The binder covers a mostly helical surface of a DUF5655 domain-containing protein from unclassified Acidobacteriota, where leucines and isoleucines lie among acidic and small polar side chains. All structures and binding effects here are computed predictions, not experimental findings.

Target sequence: MEIGIVRNRLTRAIAGARERTQQRRERTVTAGRAYEQFLEVVATPLARQIASSLKAEGYSFTVFTPGGGLRLANDRGRDDFIEFALDAASEPAQVVCRVSHTHGSRTLSDERPVKPHTPPDALTEEDVLAFLLDALEPWIER

Starting binder sequence: DLDRLLRSLPRAYRAALKSPGADDGSKQFLRRLFSAFLKSVRDNGGDSERIRRKARFFTLLFSAALRRHRRRQ

Modelled complex:
């Protein structure tokens, strides 16, 4: 067996792995930028409009933007919240929400995409509104 | 009462869009609310109780948004 052939195959394999890692990092950065714009332009203004409209009906929700994130919390419940996050590990990257609400002594929570298999730059205001209508319903009926 | 709610919402929605002096942002928000409600009804087709709950929730948000829309005039 020629040692030069083995060394050349290993060199190409390492170079290929480094290239795939770099491409993944670049896609993660691009998705992060699109997510920040989605939060600023689409999700946060919509969440504030919904919270303001619900406040007029006697439902108090607080919109938090910690560190450029977005969280909508029900002031009545101790663990009732909807928190947006980027799932950059999925392909394509997608926006997910952690939805938590307390029923009696138990807290029920899940995490689901705003719209499956949809990157931040393809989400519309209508998509986010439809998701929030579903997520907020249990809090309104309590 | 669900049939009454569902019959009245399209009329109230169209009336709000025709309001003179309403800004484009308020009209767009009402349009988005109505589209999201229709999507929610479609996604829960065949489950009348879930549709009824969604209709009550949508009616709450729509009424609040319509009151804000009218105040901006």

The starting design, a helical minibinder of 73 residues, has no reliably placed complex with the target. Each round makes replacements in the parent, meaning the best binder so far, and is judged against it.

## Round 1: L33A

The binder bearing L33A is predicted to stick to the target less well than the parent. The replacement trims a leucine in binder helix 2 to a methyl group. Neither version docks convincingly, so no lost contact can be blamed, and the parent stays.

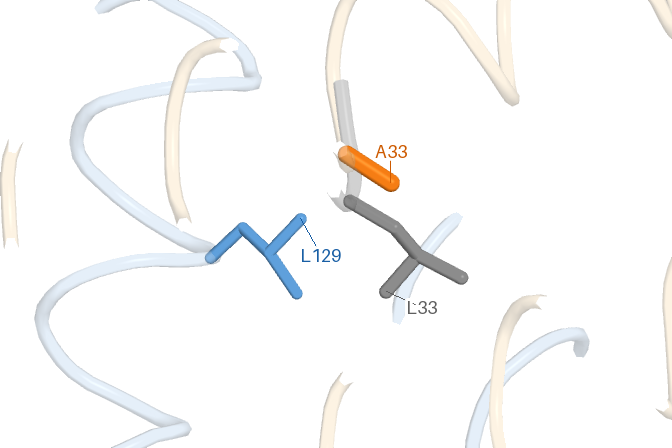
L33A near target L129, with the old side chain gray, the new one orange and target residues blue, as in all the close-ups. The close-ups each come from a single predicted structure, whose polar contacts are dashed; some don't hold up in repeat predictions, and the text doesn't count them.

## Round 2: F57D and L61Y

For F57D with L61Y, the prediction is impaired binding. In binder helix 3, an aromatic ring gives way to a carboxylate and a leucine to a larger phenol. Losing hydrophobic character may hurt, but with no dependable pose before or after, that is a guess. Both are dropped.

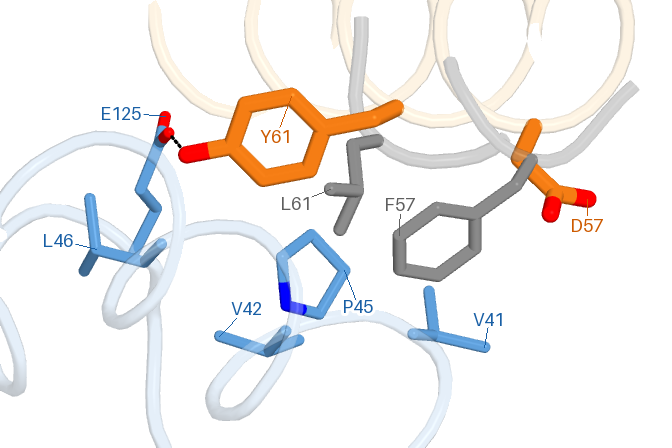
F57D and L61Y, with the old binder laid onto the new pose, near target V41, V42, P45, L46 and E125.

## Round 3: A65V

When A65V is introduced, the modelled complex is about as stable as before. Valine adds a little branched bulk to helix 3, yet the binder's placement remains uncertain. The starting design continues as parent.

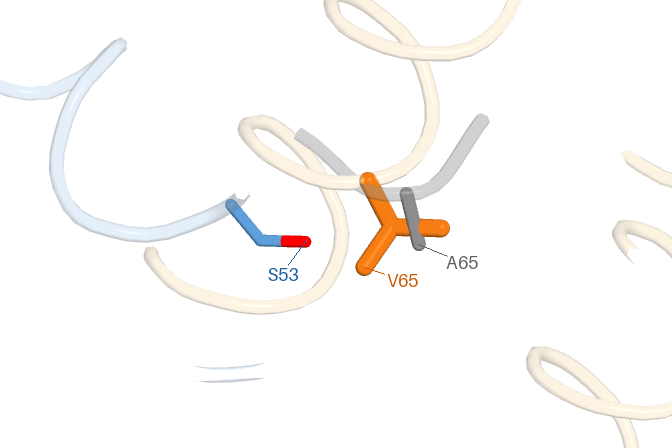
A65V beside target S53.

## Round 4: S35A and A64G

If S35A and A64G are tested together, they should come out ahead of the parent. A well-defined complex now appears. Binder A35, in helix 2, makes no persistent target contact, while the backbone of G64, in helix 3, hydrogen bonds to target E57.

Glycine usually costs a helix some stability, but here the missing methyl may let it approach the target closely. Alanine at 35 could help by favoring helix formation. The effects cannot be separated, and both replacements are carried forward.

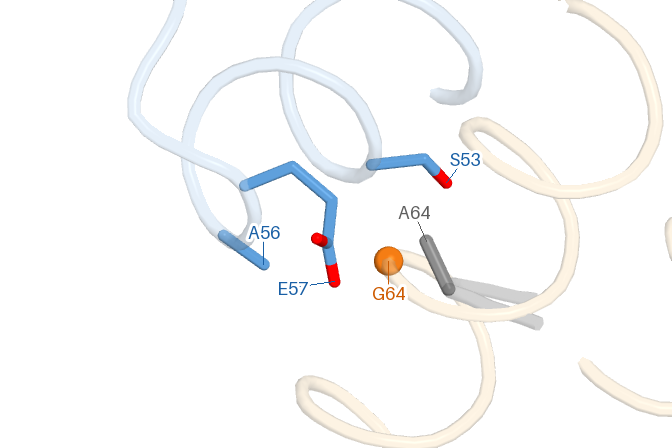
A64G with target S53, A56 and E57.

## Round 5: L33F and F57K

L33F with F57K: a much worse binder, by prediction. In the parent, binder L33 rests against target L129 and L133, and binder F57 lies across target L133, L136, E137 and I140. The variant loses its defined pose. Lysine is probably a poor cover for that largely greasy patch, and phenylalanine may crowd position 33. Neither is kept.

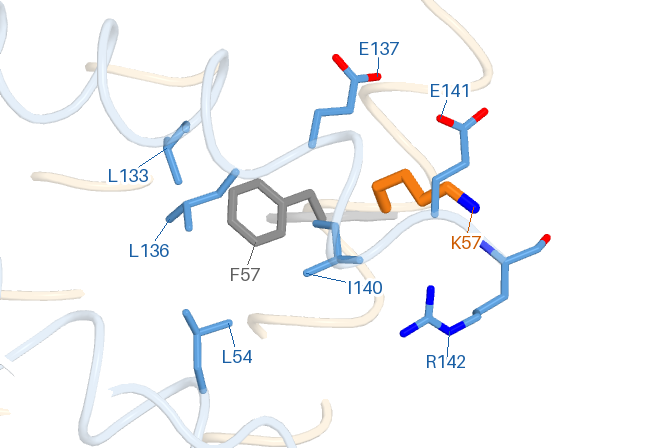
F57K among target L54, L133, L136, E137, I140, E141 and R142.

## Round 6: K54R and G64T

The binder bearing K54R and G64T is expected to hold the target far less well than the parent. Binder K54, in helix 3, had a salt bridge to target D134 and a backbone hydrogen bond with target E137, and G64 had its bond to target E57. No reliable pose survives. Arginine keeps the charge, so I suspect the branched threonine at a close approach, though the pair leaves this open. The parent stands.

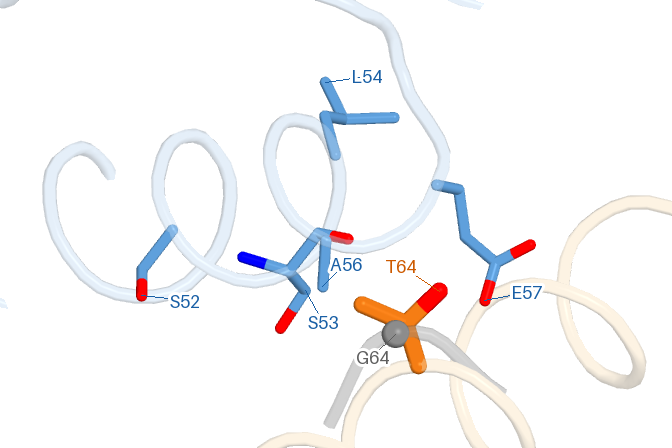
G64T, with the variant laid onto the earlier design's pose, beside target S52, S53, L54, A56 and E57.

## Round 7: L33M and R67A

The computed result for L33M with R67A is weakened binding. Methionine still meets target L129 but no longer L133. In helix 3, binder R67 lay against target A56 and formed a salt bridge with target E57, whereas alanine only grazes A56. Binder S63 also loses its hydrogen bond to that glutamate. Both the thinner packing and the lost polar contacts plausibly contribute, and the pair is discarded.

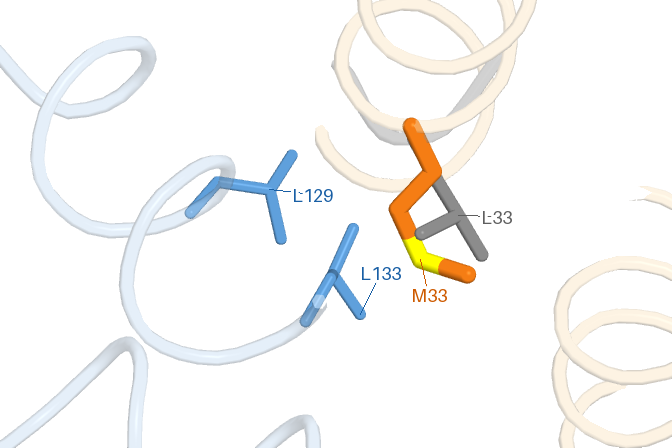
L33M with target L129 and L133.

## Round 8: R53Y and L60F

When R53Y and L60F are introduced, the predicted complex is far weaker. Both sit in helix 3, where binder R53 only brushed target E137 and binder L60 nestled against target E57 and Y59. The variant has no trustworthy placement. A rigid ring may not fit where leucine did, although removing a positive charge near an acidic surface could also matter. Neither is retained.

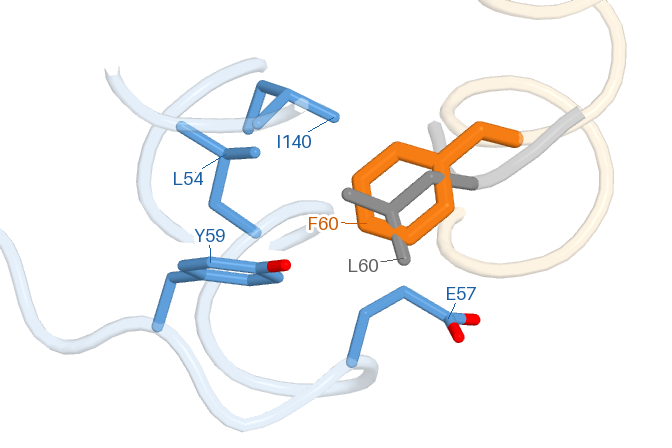
L60F with target L54, E57, Y59 and I140.

## Round 9: L33I and F57Y

Put to the test, L33I with F57Y should fall behind the parent. Isoleucine makes only glancing contact with target L129 and none with L133. Tyrosine keeps target L133, E137 and I140 and hydrogen bonds to the L133 backbone, but gives up L136. Elsewhere, binder L61 gains contact with target L133, and binder K54 loses its backbone bond with target E137.

Even these conservative replacements disturb the fit, suggesting that shape matters here as well as hydrophobicity. The parent is unchanged.

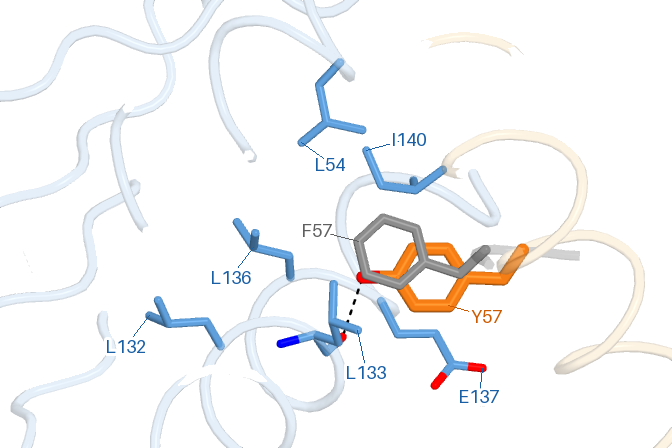
F57Y among target L54, L132, L133, L136, E137 and I140.

## Round 10: G25E and A65V

G25E with A65V: a better binder in the prediction. Binder G25, in helix 2, scarcely reached target Q49, but glutamate is long enough to hydrogen bond to it. Binder R68 also gains hydrogen bonds to the side chain and backbone of that glutamine. Valine at 65, like alanine, just skims target S53.

The polar network is the likelier source of the gain, but A65V was tried alone only in the poorly docked starting design, so it may contribute here. Both enter the parent.

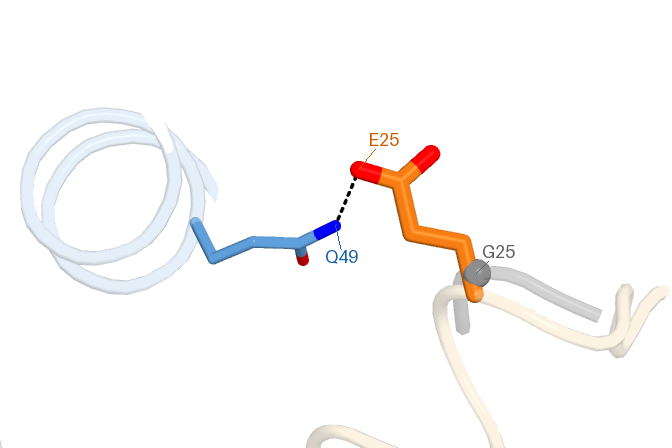
G25E with target Q49.

## Round 11: G64L

The binder bearing G64L is predicted to stick far less well than the parent. The backbone bond from binder G64 to target E57 disappears along with any defined pose. This single replacement isolates the position, and the natural inference is that a bulky side chain holds helix 3 off the target. Glycine stays.

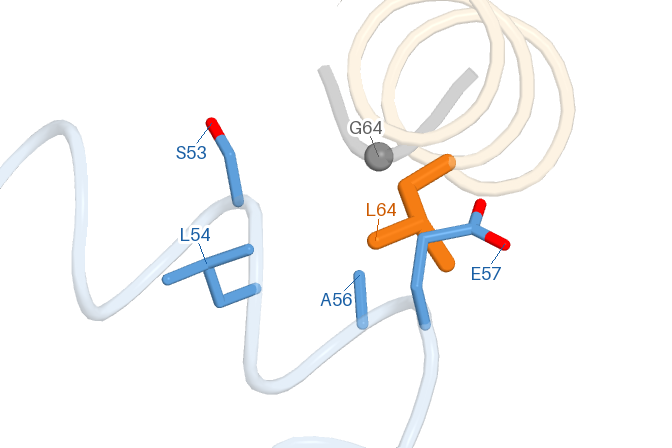
G64L, with the variant laid onto the earlier design's pose, beside target S53, L54, A56 and E57.

## Round 12: F29D and L60F

For F29D with L60F, the modelling gives severely impaired binding. Binder F29, in helix 2, covered target Q49 and I50, and L60 lay against target E57 and Y59. The variant no longer docks convincingly. Aspartate puts a charge where a ring sheltered an isoleucine, and L60F is again suspect, so either could be responsible. Both are set aside.

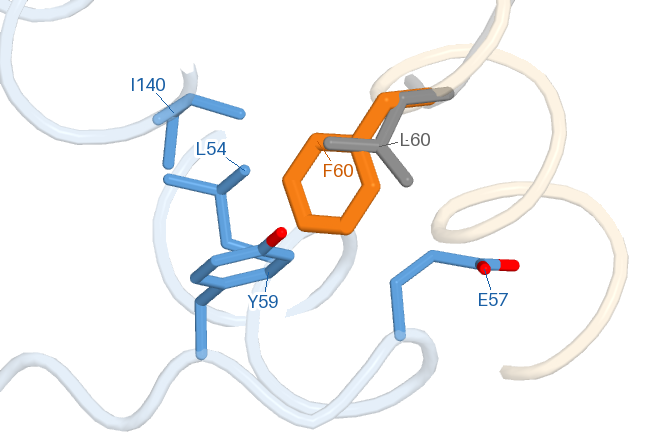
L60F, with the variant laid onto the earlier design's pose, near target L54, E57, Y59 and I140.

## Round 13: L17Y

When L17Y is introduced, the modelled complex is much tighter. Position 17 is in binder helix 1, and neither residue there makes lasting contact with the target. Elsewhere, binder K54 now packs against target E137, binder L61 against target L133, and binder R67 against target E57, while the hydrogen bonds from binder E25 and R68 to target Q49 vanish.

Tyrosine may adjust how the binder's helices sit together, but the contacts do not really explain so large a gain. L17Y is carried forward.

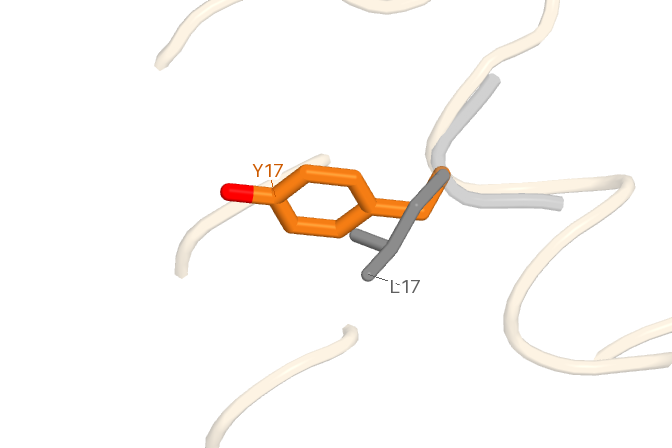
L17Y, with no target residue close enough to be drawn.

## Round 14: R32Y and G64S

If R32Y and G64S are tested, they should come out far behind the parent. Tyrosine at 32, in helix 2, keeps arginine's packing against target E125 but not its salt bridge. Serine at 64 presses against target S53 and E57, hydrogen bonding to the S53 backbone in place of glycine's bond to E57.

Nearby, binder L60 loses target Y59, binder S63 its bond to target E57, and binder R67 its packing against target A56. That suggests even serine displaces helix 3, though R32Y may share the blame. Neither is kept.

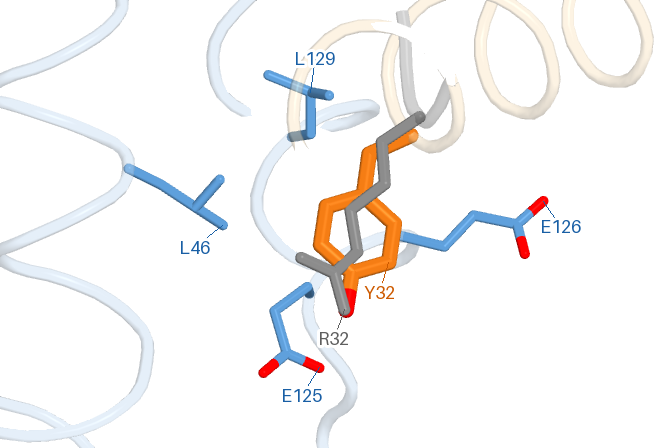
R32Y with target L46, E125, E126 and L129.

## Round 15: F57R and L60F

F57R with L60F: a far worse binder, as computed. Binder F57 had covered target L133, L136, E137 and I140, and L60 had met target E57 and Y59, but now no pose is dependable. Despite the nearby glutamates, arginine probably cannot replace a ring on the nonpolar patch. L60F again confounds the reading, and the parent stays.

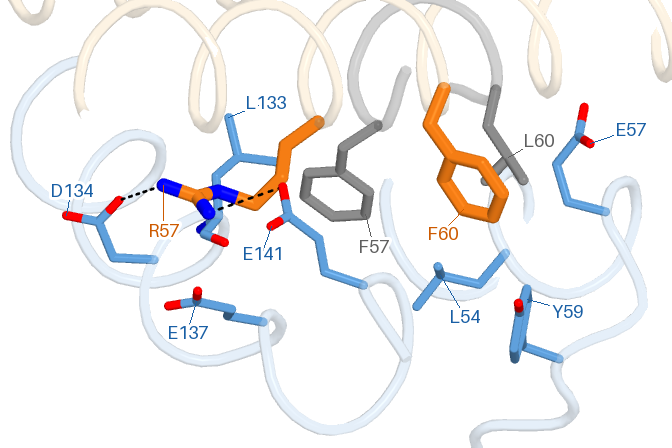
F57R and L60F with target L54, E57, Y59, L133, D134, E137 and E141.

## Round 16: S63K

The binder bearing S63K is expected to stick about as well as the parent. Serine, in helix 3, hydrogen bonded to target E57, which lysine hardly touches. Binder G64 loses its bond to that glutamate and binder R67 its packing against it, but R67 gains a hydrogen bond to the backbone of target A56. This edge of the interface seems able to rearrange at little cost. Serine is retained.

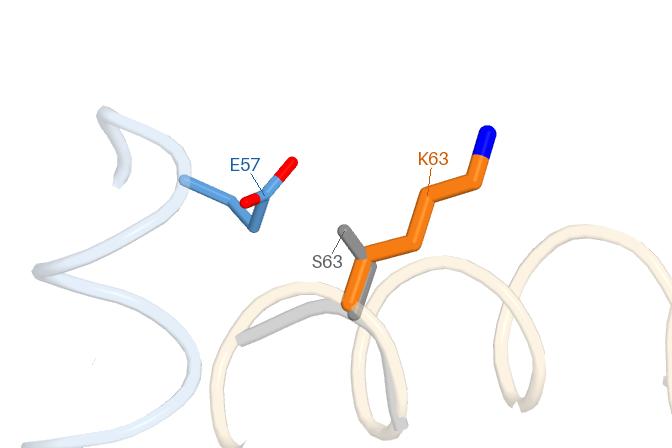
S63K beside target E57.

## Round 17: P10E and R32L

The prediction for P10E with R32L is improved binding. Position 10, in helix 1, has no stable target contact before or after. Leucine at 32 keeps the packing against target E125 without the salt bridge, and binder E25 and R68 recover their hydrogen bonds to target Q49.

Removing a proline may steady helix 1, and leucine may suit the interface margin, but neither is isolated. Both are kept.

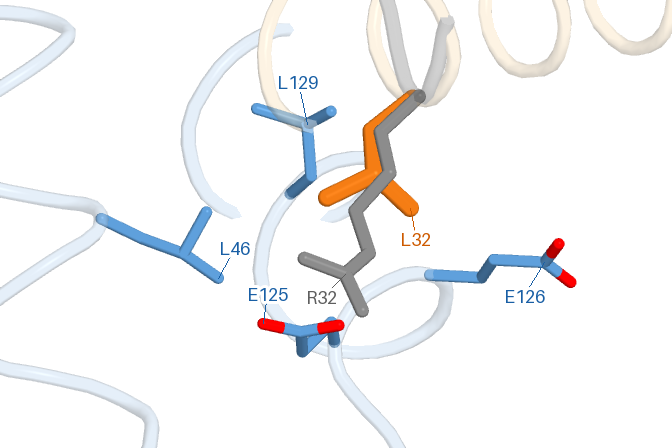
R32L with target L46, E125, E126 and L129.

## What the target wants

The best design overall comes from round 17 and carries P10E, L17Y, G25E, R32L, S35A, A64G and A65V. It has a well-defined modelled interface and is predicted to bind far better than the start.

Final binder sequence: DLDRLLRSLERAYRAAYKSPGADDESKQFLRLLFAAFLKSVRDNGGDSERIRRKARFFTLLFSGVLRRHRRRQ

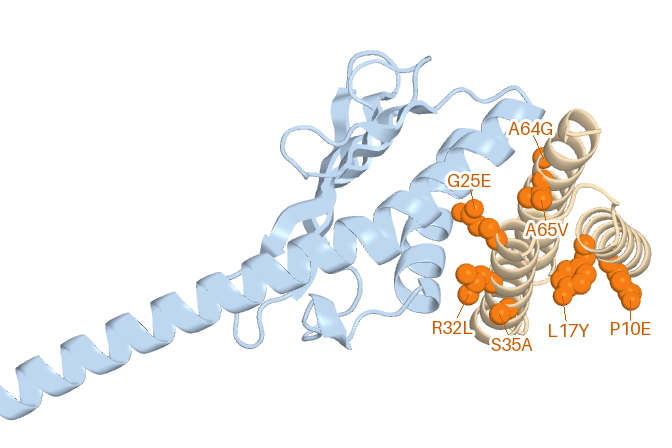
The whole final complex, with the target pale blue, the binder pale orange and side chains that differ from the start as orange spheres.

The predictions favor a hydrophobic center supplied by binder helices 2 and 3. Binder F57 covers target L133, L136 and I140, with binder F58 and L61 also on target L133. Binder F29 covers target L46 and I50, binder L33 meets target L129, and binder L60 meets target Y59. No alternative tried improves on phenylalanine at 29 and 57 or leucine at 33 and 60, although most were tested in pairs.

Around this center, the predictions favor complementary polar groups. Binder K54 pairs with target D134 and E137, binder R53 with target E141, and binder R67 with target E57. Binder E25 and R68 hydrogen bond to target Q49, with R68 also reaching target S52 and S53. The salt bridge from position 32 and the hydrogen bond from 63 appear dispensable.

The models prefer glycine at binder position 64, whose backbone meets target E57, and tyrosine at 17, away from the interface. They argue against any side chain at 64, charge at 29 or 57, and extra bulk at 60.